User: The target is a DUF4365 domain-containing protein from Thermogemmatispora, or possibly one domain of it.

Target sequence: MATEERADLFSPISPSSPTPSMMPEAHRAEELSLAYVLALAAKAGVNYSLLKRDYGIDISFRRPRIIDGEIDDSGSMMVDAQLKASRNYRLKGDYIVYDLPAKNYRKLVNSIFSVLLLLCLPPSIDHWLHQSEECLSIYKCCYYWRPQGHVEIDQVRSKTIYVPKANLFTEAVLLSLLDEAQAKVRL

Starting binder: MKRLVRVRIDIPRRQMRKLLRIAYRVPGFEAVQFEKRPDGALATVTFDIDRGSLSEEELRERLR

The two are predicted to dock like this:
């Protein structure tokens, strides 16, 4: 039997240990995607509601206009987002290739004002965050996929989607999506 | 921890903005989602039940 593996840790923390109370890595990745987008929403001054997952919508963003301590939305539309994180995506040309569960895909393409937000992660959980004395970095980046123009599917387990690498999800993109949704609401 | 209720109501597209204005005034309002329908949209309005909500009937009454 031949085994040997030495981990040289960059930080002084212990390797992860198996414990019954620790969230599975997939759930931790999803929580990290939420943290990522909440940082952008906070910077942009965008309000949001966290939804108790109901198969596909995790967060709803809205543009605030505060008057006398109340939001004067004047019919402001919301943009709904599914949050996904993946360390198993593929790259093909100018696209990130991701297999989206069919339930999530159907929910997105049937919605009017929604987006998929995909956090791309390194394969090893040890590389998801880097803490320095100046900042906390999350690797790698979040990208958006617009469901508009895509067709509904029937009776499949997942749908492969092609997320343009140019679709970096930023503060400016979030605000632009909200403005687009508002423009589409008649009156 | 929040206790949420979802209220689903079919509306014409022209009422989406009015529905938002009504829902925004309810203390428990959390979100609204719109799904495509042939003659309008299906709205799903989410409320925190402990902070206040409206029923489907109450939403329809206010949309009149």
């Amino acid at each position: 039997m031949a085994t040997e593996e030495r981990a040289d840790l960059f930080s002084p923390i212990s390797p992860s240990s198996p414990t019954p109370s620790m969230m599975p890595e997939a759930h931790r990745a999803e929580e990290l995607s939420l943290a990522y987008v909440l940082a952008l929403a906070a910077k942009a001054g965008v309000n949001y509601s966290l939804l108790k997952r109901d198969y596909g919508i995790d967060i709803s963003f809205r543009r605030p206009r505060i008057i006398d301590g109340e939001i004067d939305d004047s019919g402001s539309m919301m943009v709904d987002a599914q949050l996904k994180a993946s360390r198993n995506y593929r790259l093909k040309g100018d696209y990130i290739v991701y297999d989206l569960p069919a339930k999530n895909y159907r929910k997105l393409v049937n919605s009017i004002f929604s987006v998929l937000l995909l956090l791309c992660l390194p394969p090893s959980i040890d590389h998801w965050l880097h803490q320095s004395e100046e900042c906390l970095s999350i690797y790698k980046c979040c990208y958006y996929w617009r469901p508009q123009g895509h067709v509904e599917i029937d009776q499949v387990r997942s749908k492969t989607i092609y997320v343009p690498k140019a679709n970096l999800f930023t503060e400016a993109v979030l605000l632009s999506l909200l403005d687009e949704a508002q423009a589409k609401v008649r009156l | 921890m929040k206790r949420l209720v979802r209220v689903r109501i079919d509306i014409p597209r022209r009422q989406m903005r009015k529905l938002l204005r009504i829902a925004y005034r309810v203390p428990g309002f959390e979100a609204v989602q719109f799904e495509k329908r042939p003659d309008g949209a299906l709205a799903t309005v989410t409320f925190d039940i402990d902070r206040g909500s409206l029923s489907e009937e109450e939403l329809r009454e206010r949309l009149r």

All structures here, and every gain, loss or lack of change, are computed estimates rather than measurements.

The first variant makes the binder edits Q33Y and A41W. Q33, on strand 2, rests against target I57, and A41, on strand 3, grazes target I112. What happens?

Expert: The pair is predicted to be harmful and is dropped. No reliable pose emerges, so the new contacts are unknown. Either large ring might crowd the interface.

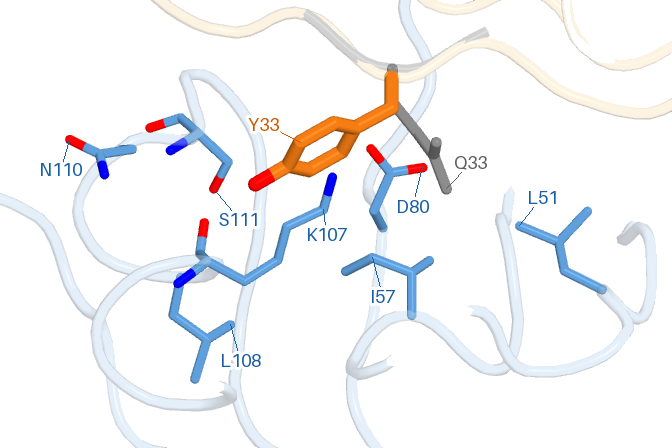
Q33Y laid onto the earlier pose near target I57, D80 and K107, with the old side chain gray, the new one orange and target residues blue. In every panel, a dashed line is a polar contact in that particular model; the text follows the consensus of the predictions, so the two can differ.

User: What about R6L with R13A? R6, on strand 1, forms a salt bridge with target D54, and R13, on the first helix, lies against target I112.

Expert: This is a poorer predicted binder than the start, which stays in place. Its docking is uncertain. Leucine cannot keep the salt bridge and alanine has little reach, so either loss could matter.

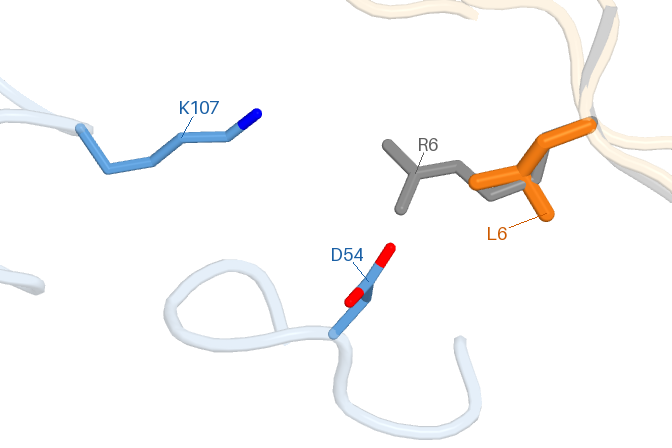
R6L superposed on the earlier pose, with target D54 and K107.

User: And R6Y with Q33H, replacing the residues that meet target D54 and I57?

Expert: The modelled interface improves greatly, making this the best design so far, and both edits carry forward. Y6 lies against target K52 and Y55 and hydrogen-bonds to the K52 backbone. H33 keeps the contact with target I57, reaches K107 and S111, and hydrogen-bonds to D80. Binder L4 and T46 also settle against target L51, though binder R8 comes near the like-charged target K107. Rings that combine packing with hydrogen bonding seem to suit these partly polar sites, but the credit cannot be divided between them.

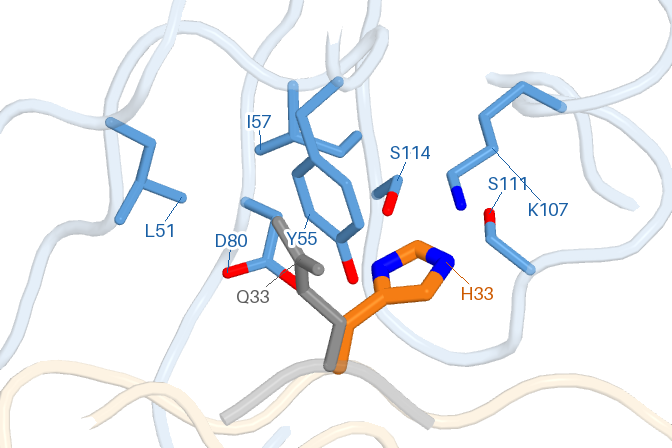
Q33H among target I57, D80, K107 and S111.

User: Next come M16Q and E35R. M16, on the helix, touches target F113, and E35, on strand 2, pairs with target K107.

Expert: The variant ranks far lower and is discarded, with no dependable pose. Glutamine puts a polar group beside an aromatic ring, and arginine faces a positive lysine, so both are plausible causes.

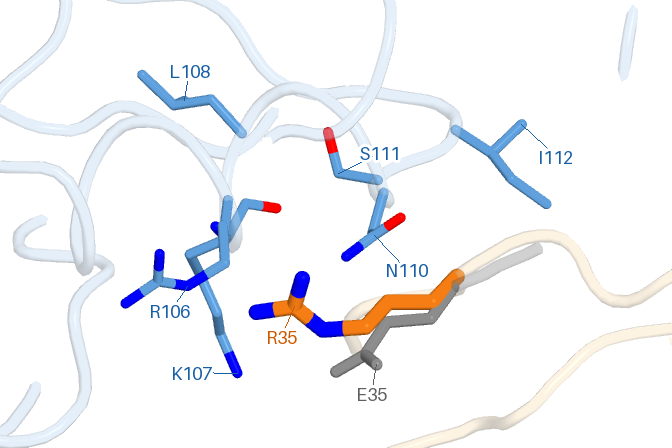
E35R laid onto the earlier pose near target R106, K107 and N110.

User: How do R17T and F29Y fare? Helix residue R17 leans on target V185 and R186, and loop residue F29 on target M78.

Expert: They are predicted to be strongly deleterious, and neither is kept. The binder cannot be placed with confidence. Threonine can strain a helix, and a hydroxyl may sit badly beside methionine, but both ideas are conjecture.

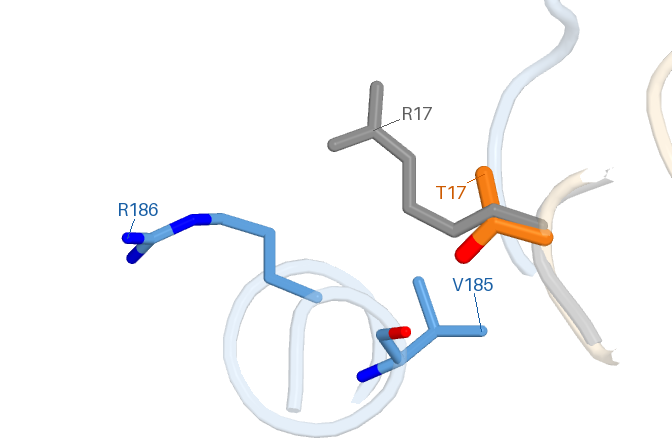
R17T superposed on the earlier pose, beside target V185 and R186.

User: Now Y6L with V32L. Y6 meets target K52 and Y55, while V32, on strand 2, only brushes target M77, M78 and D80.

Expert: The modelled interface deteriorates, so Y6 and V32 stay. L6 still touches target Y55 but loses both the packing and the hydrogen bond at K52, and L32 remains marginal. Binder L4 also leaves target L51 and K52, and binder Y24 leaves target R62. The tyrosine may help hold strand 1 against the target.

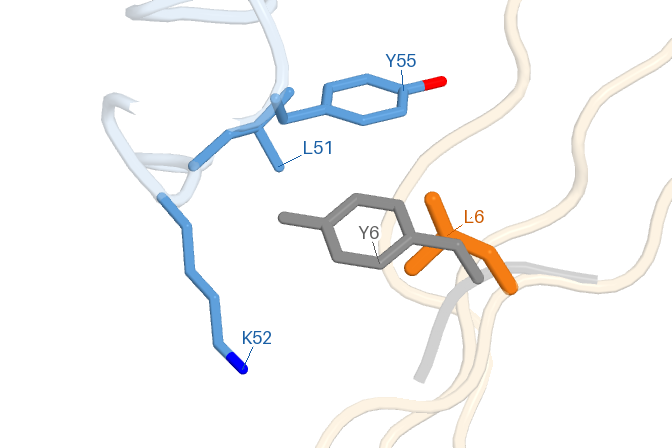
Y6L with target L51, K52 and Y55.

User: What of Y24D with V32Y? Y24, on the helix, covers target R62, G75, S76 and M78 and hydrogen-bonds to the S76 backbone. V32 has only its glancing contacts.

Expert: This is a much poorer predicted binder and is set aside. D24 forms a salt bridge with target R62 and touches S74. Y32 lies against target M77 and M78 and hydrogen-bonds to the S76 and M78 backbone. These gains apparently fail to offset losing the broad ring at 24, along with the hold of binder L4 and Y6 on target K52.

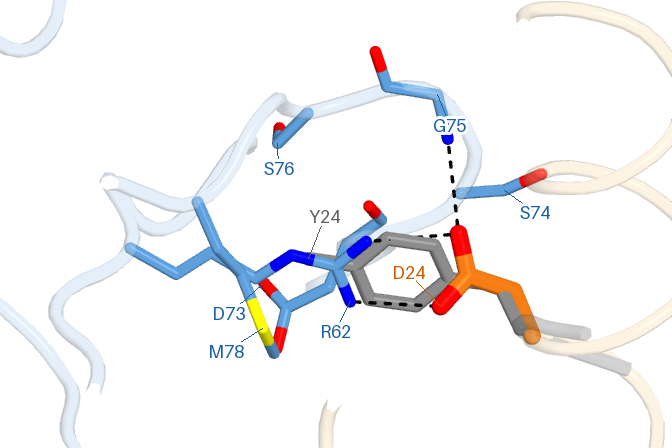
Y24D near target R62, S74, S76 and M78.

User: Then L4F and V32A? L4, on strand 1, sits against target L51 and K52, and V32 skims the surface near target M78.

Expert: The variant ranks lower and is not adopted. F4 touches the same residues as leucine, and A32 stays peripheral. However, binder Y6 loses target K52 and binder T46 loses target L51, suggesting that the bulkier ring may displace its neighbours.

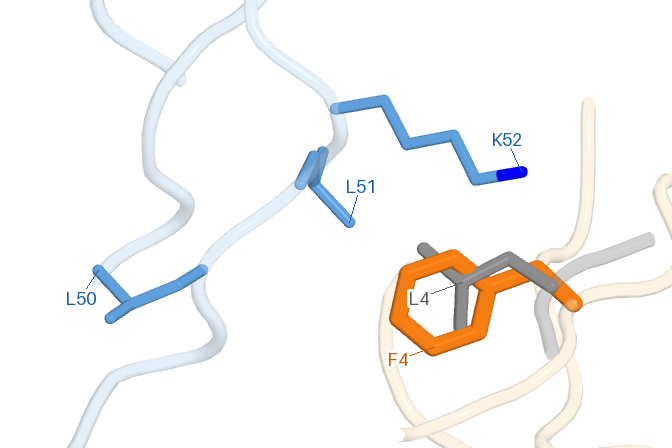
L4F beside target L50, L51 and K52.

User: What do L20V and A41K do? Helix residue L20 contacts target M77, and A41 just reaches target I112.

Expert: They are predicted to be very harmful and are dropped. The pose is too uncertain to read. Valine is shorter and less suited to a helix, while lysine brings charge toward a nonpolar residue, and either could be responsible.

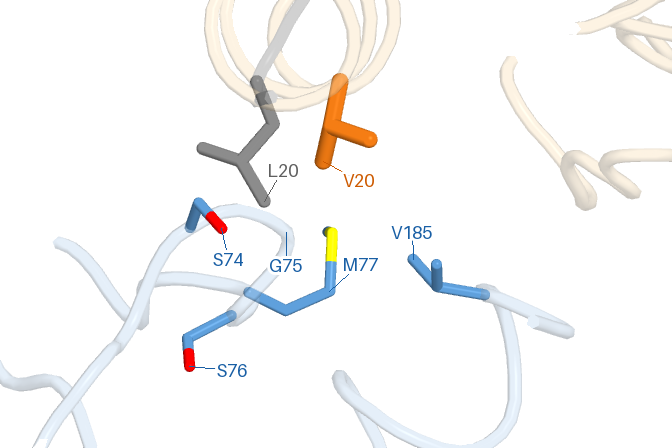
L20V near target S74, S76, M77 and V185.

User: And R21L with K36M? R21, on the helix, touches target S74. K36, on strand 2, hydrogen-bonds to the backbone of target V109 and pairs backbone to backbone with N110.

Expert: The modelled interface deteriorates sharply, so neither edit survives. The binder adopts another pose, with L21 against target I112 and M36 lacking any consistent partner. Methionine has no amino group to offer a backbone carbonyl, which may loosen this end of the strand, though the new hydrophobic residue at 21 could also drive the shift.

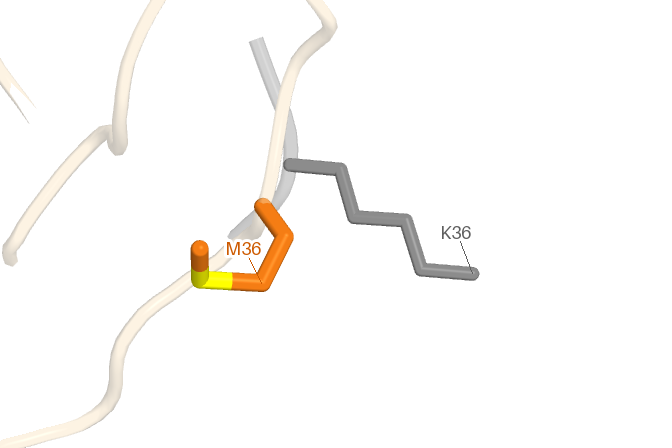
K36M with the old binder laid onto the new pose, where no target residue is near enough to draw.

User: Consider Y24H with E30D. Y24 spans the patch from target R62 to M78. E30, on strand 2, hydrogen-bonds to target S49 and uses its backbone to bond with S49 and R62.

Expert: The result ranks far lower and is left behind. H24 keeps the bond to target S76 but rests only on G75. D30 retains hydrogen bonds to target S49 and R62, though its backbone bond to S49 disappears. Binder L4 and Y6 lose packing too. Both replacements are smaller, so reduced reach may outweigh their similar chemistry.

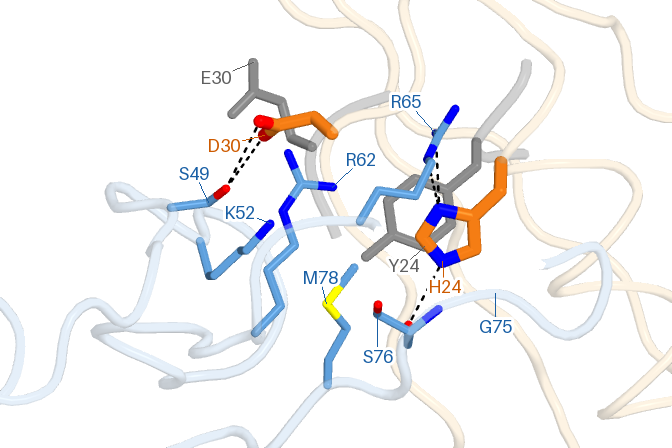
Y24H and E30D with target S49, R62, G75, S76 and M78.

User: How about L20Q with A31Y? L20 lies on target M77, and A31, on strand 2, on target L51.

Expert: The pair is predicted to be strongly deleterious and is discarded. Q20 keeps target M77 and hydrogen-bonds to the S74 and S76 backbone. Y31 touches target L51, S60 and M78 and hydrogen-bonds to D80. Yet binder L4 loses its packing, Y6 loses its hydrogen bond, and binder R21 approaches the like-charged target R65. The added contacts may come at the cost of seating strand 1.

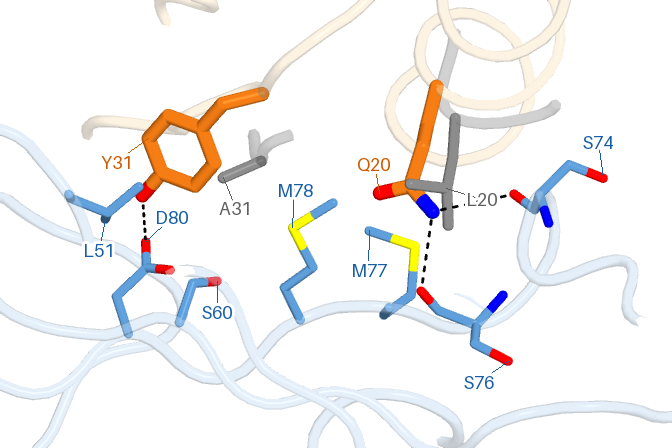
A31Y and L20Q among target L51, S60, S76, M77 and D80.

User: Next are L4V and R13Y. L4 contacts target L51 and K52, whereas R13 now only grazes target I112.

Expert: This is a poorer predicted binder, so both edits are dropped. V4 loses target L51 and scarcely reaches K52, binder Y6 lets go of K52, and Y13 adds no firm contact. Together with the L4F variant, this suggests that leucine is about the size this site accommodates.

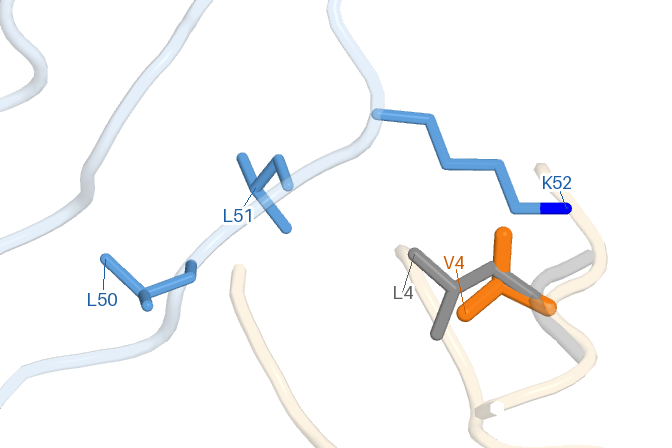
L4V next to target L50, L51 and K52.

User: What about R21T with K36W? R21 rests on target S74, and K36 bonds to the backbone at target V109 and N110.

Expert: The variant is predicted to be very harmful and is not kept. It has no trustworthy pose. Like methionine, tryptophan removes the amino group at 36, but R21 changes in both variants, so the lysine's importance remains an inference.

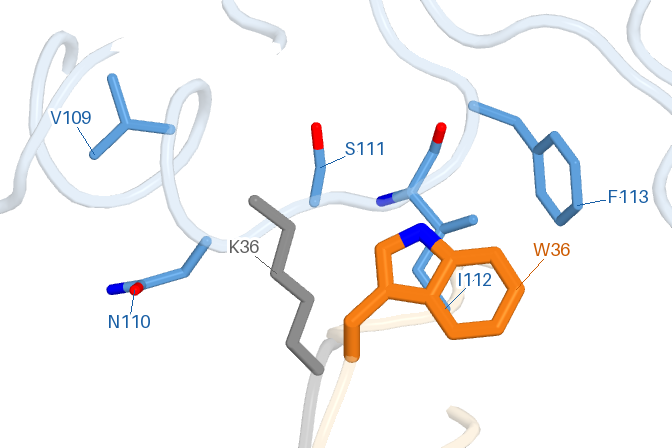
K36W laid onto the earlier pose beside target V109, N110 and I112.

User: And A23G with A41L? A23, on the helix, has no regular target contact, and A41 lightly touches target I112.

Expert: The pair is predicted to be beneficial, and both edits enter the best design so far. L41 now packs properly against target I112, while G23 remains out of contact. Binder Y24 gains target R65, and binder A31 loses target L51. A medium nonpolar side chain plausibly fills the space by I112 better than bulky tryptophan or charged lysine, though an indirect effect of glycine cannot be excluded.

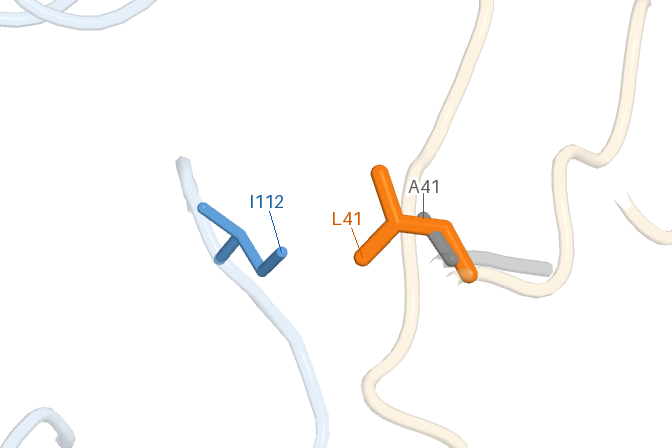
A41L beside target I112.

User: What follows from E30V and V32S? E30 hydrogen-bonds to target S49 and R62, and V32 brushes target M78 and D80.

Expert: The modelled interface deteriorates severely, and neither is retained. No convincing placement is found. Valine cannot make a side-chain hydrogen bond at 30, and serine at 32 may weaken the strand itself.

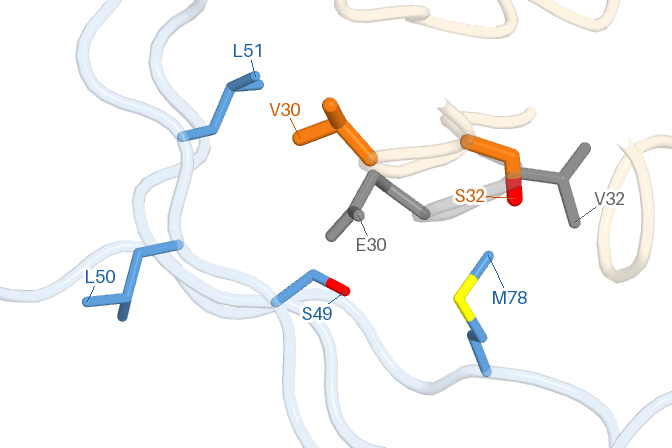
E30V and V32S near target S49, L51 and M78.

User: How do R17D and E35A compare? R17 now forms a salt bridge with target D73 and touches S74 and V185, while E35 pairs with target K107.

Expert: Together they are predicted to be neutral, and the best design so far is unchanged. D17 keeps only target V185, A35 skims N110 and S111, and binder H33 loses target K107. Both salt bridges seem dispensable, perhaps because water competes for such pairs. The loss may also be offset as binder R8 no longer sits near the positive target K107.

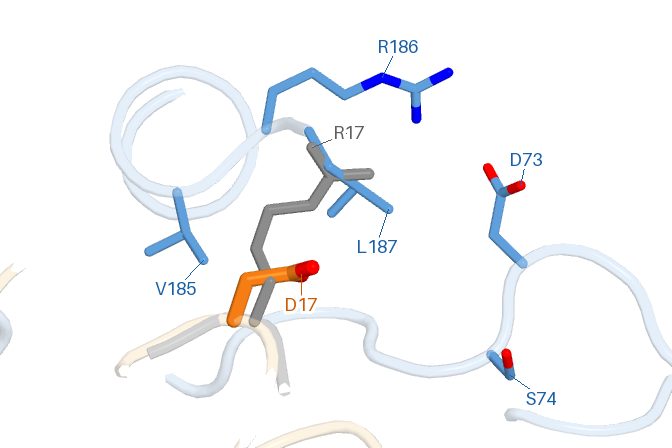
R17D with target D73, S74 and V185.

User: And E30N with E35T, replacing the glutamates that meet target S49 and K107?

Expert: This variant ranks far lower and is dropped. N30 keeps its backbone bonds but loses the side-chain bond to target S49, and T35 touches target N110 in place of K107. Binder Y24 loses target R65, and H33 shifts its packing from target K107 toward D80. Since the E35A variant tolerates losing the salt bridge, position 30 is the likelier cause, though threonine could have its own cost.

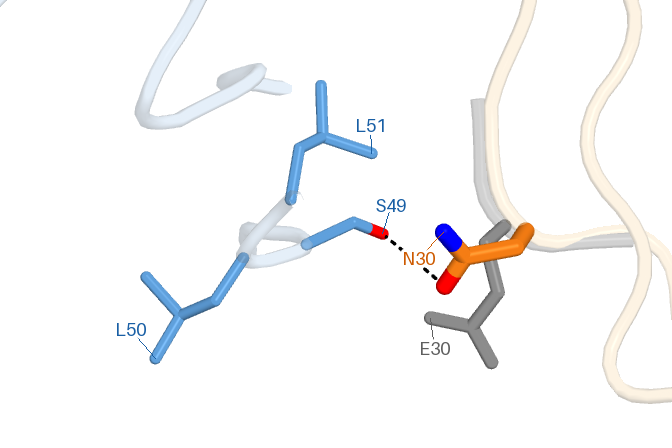
E30N beside target S49, L50 and L51.

User: Which design is best overall, and what does this target want?

Expert: The best carries R6Y, A23G, Q33H and A41L. It ranks far higher than the start, with a confidently predicted interface.

Final binder: MKRLVYVRIDIPRRQMRKLLRIGYRVPGFEAVHFEKRPDGLLATVTFDIDRGSLSEEELRERLR

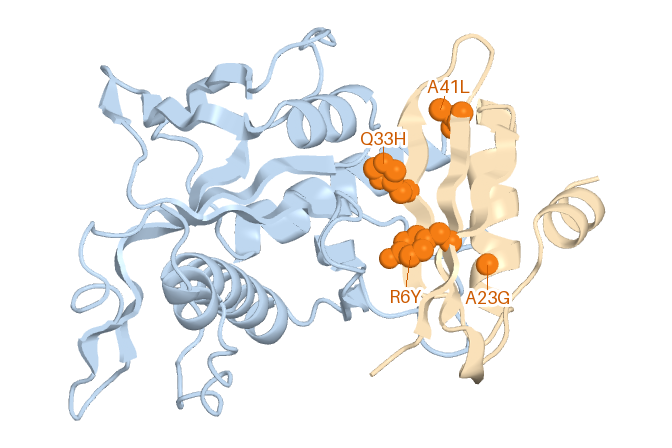
The final complex, with the target pale blue, the binder pale orange and the changed side chains as orange spheres.

The predictions favor a binder whose strand 2 makes backbone hydrogen bonds to the target, through E30 to target S49 and R62, F34 to target I112, and K36 to target N110. Along it, they favor glutamate at 30, histidine at 33 for target D80, and lysine at 36 for the target V109 backbone. F34, never edited, rests among target M77, I112 and F113.

On strand 1, leucine at 4 and tyrosine at 6 hold target L51, K52 and Y55, contacts that fade in many poorer variants. Tyrosine at 24 covers the patch around target R62 and S76. Nonpolar binder residues M16, L20, F29 and L41 meet target F113, M77, M78 and I112, respectively.

The predictions argue against shrinking 4, 24 or 30, putting polar groups on those nonpolar contacts, or adding large rings at 31, 32 or 41. The salt bridges at 17 and 35 look optional, though a positive charge at 35 appears risky. Because every variant combines two edits, each preference for a single position is an inference.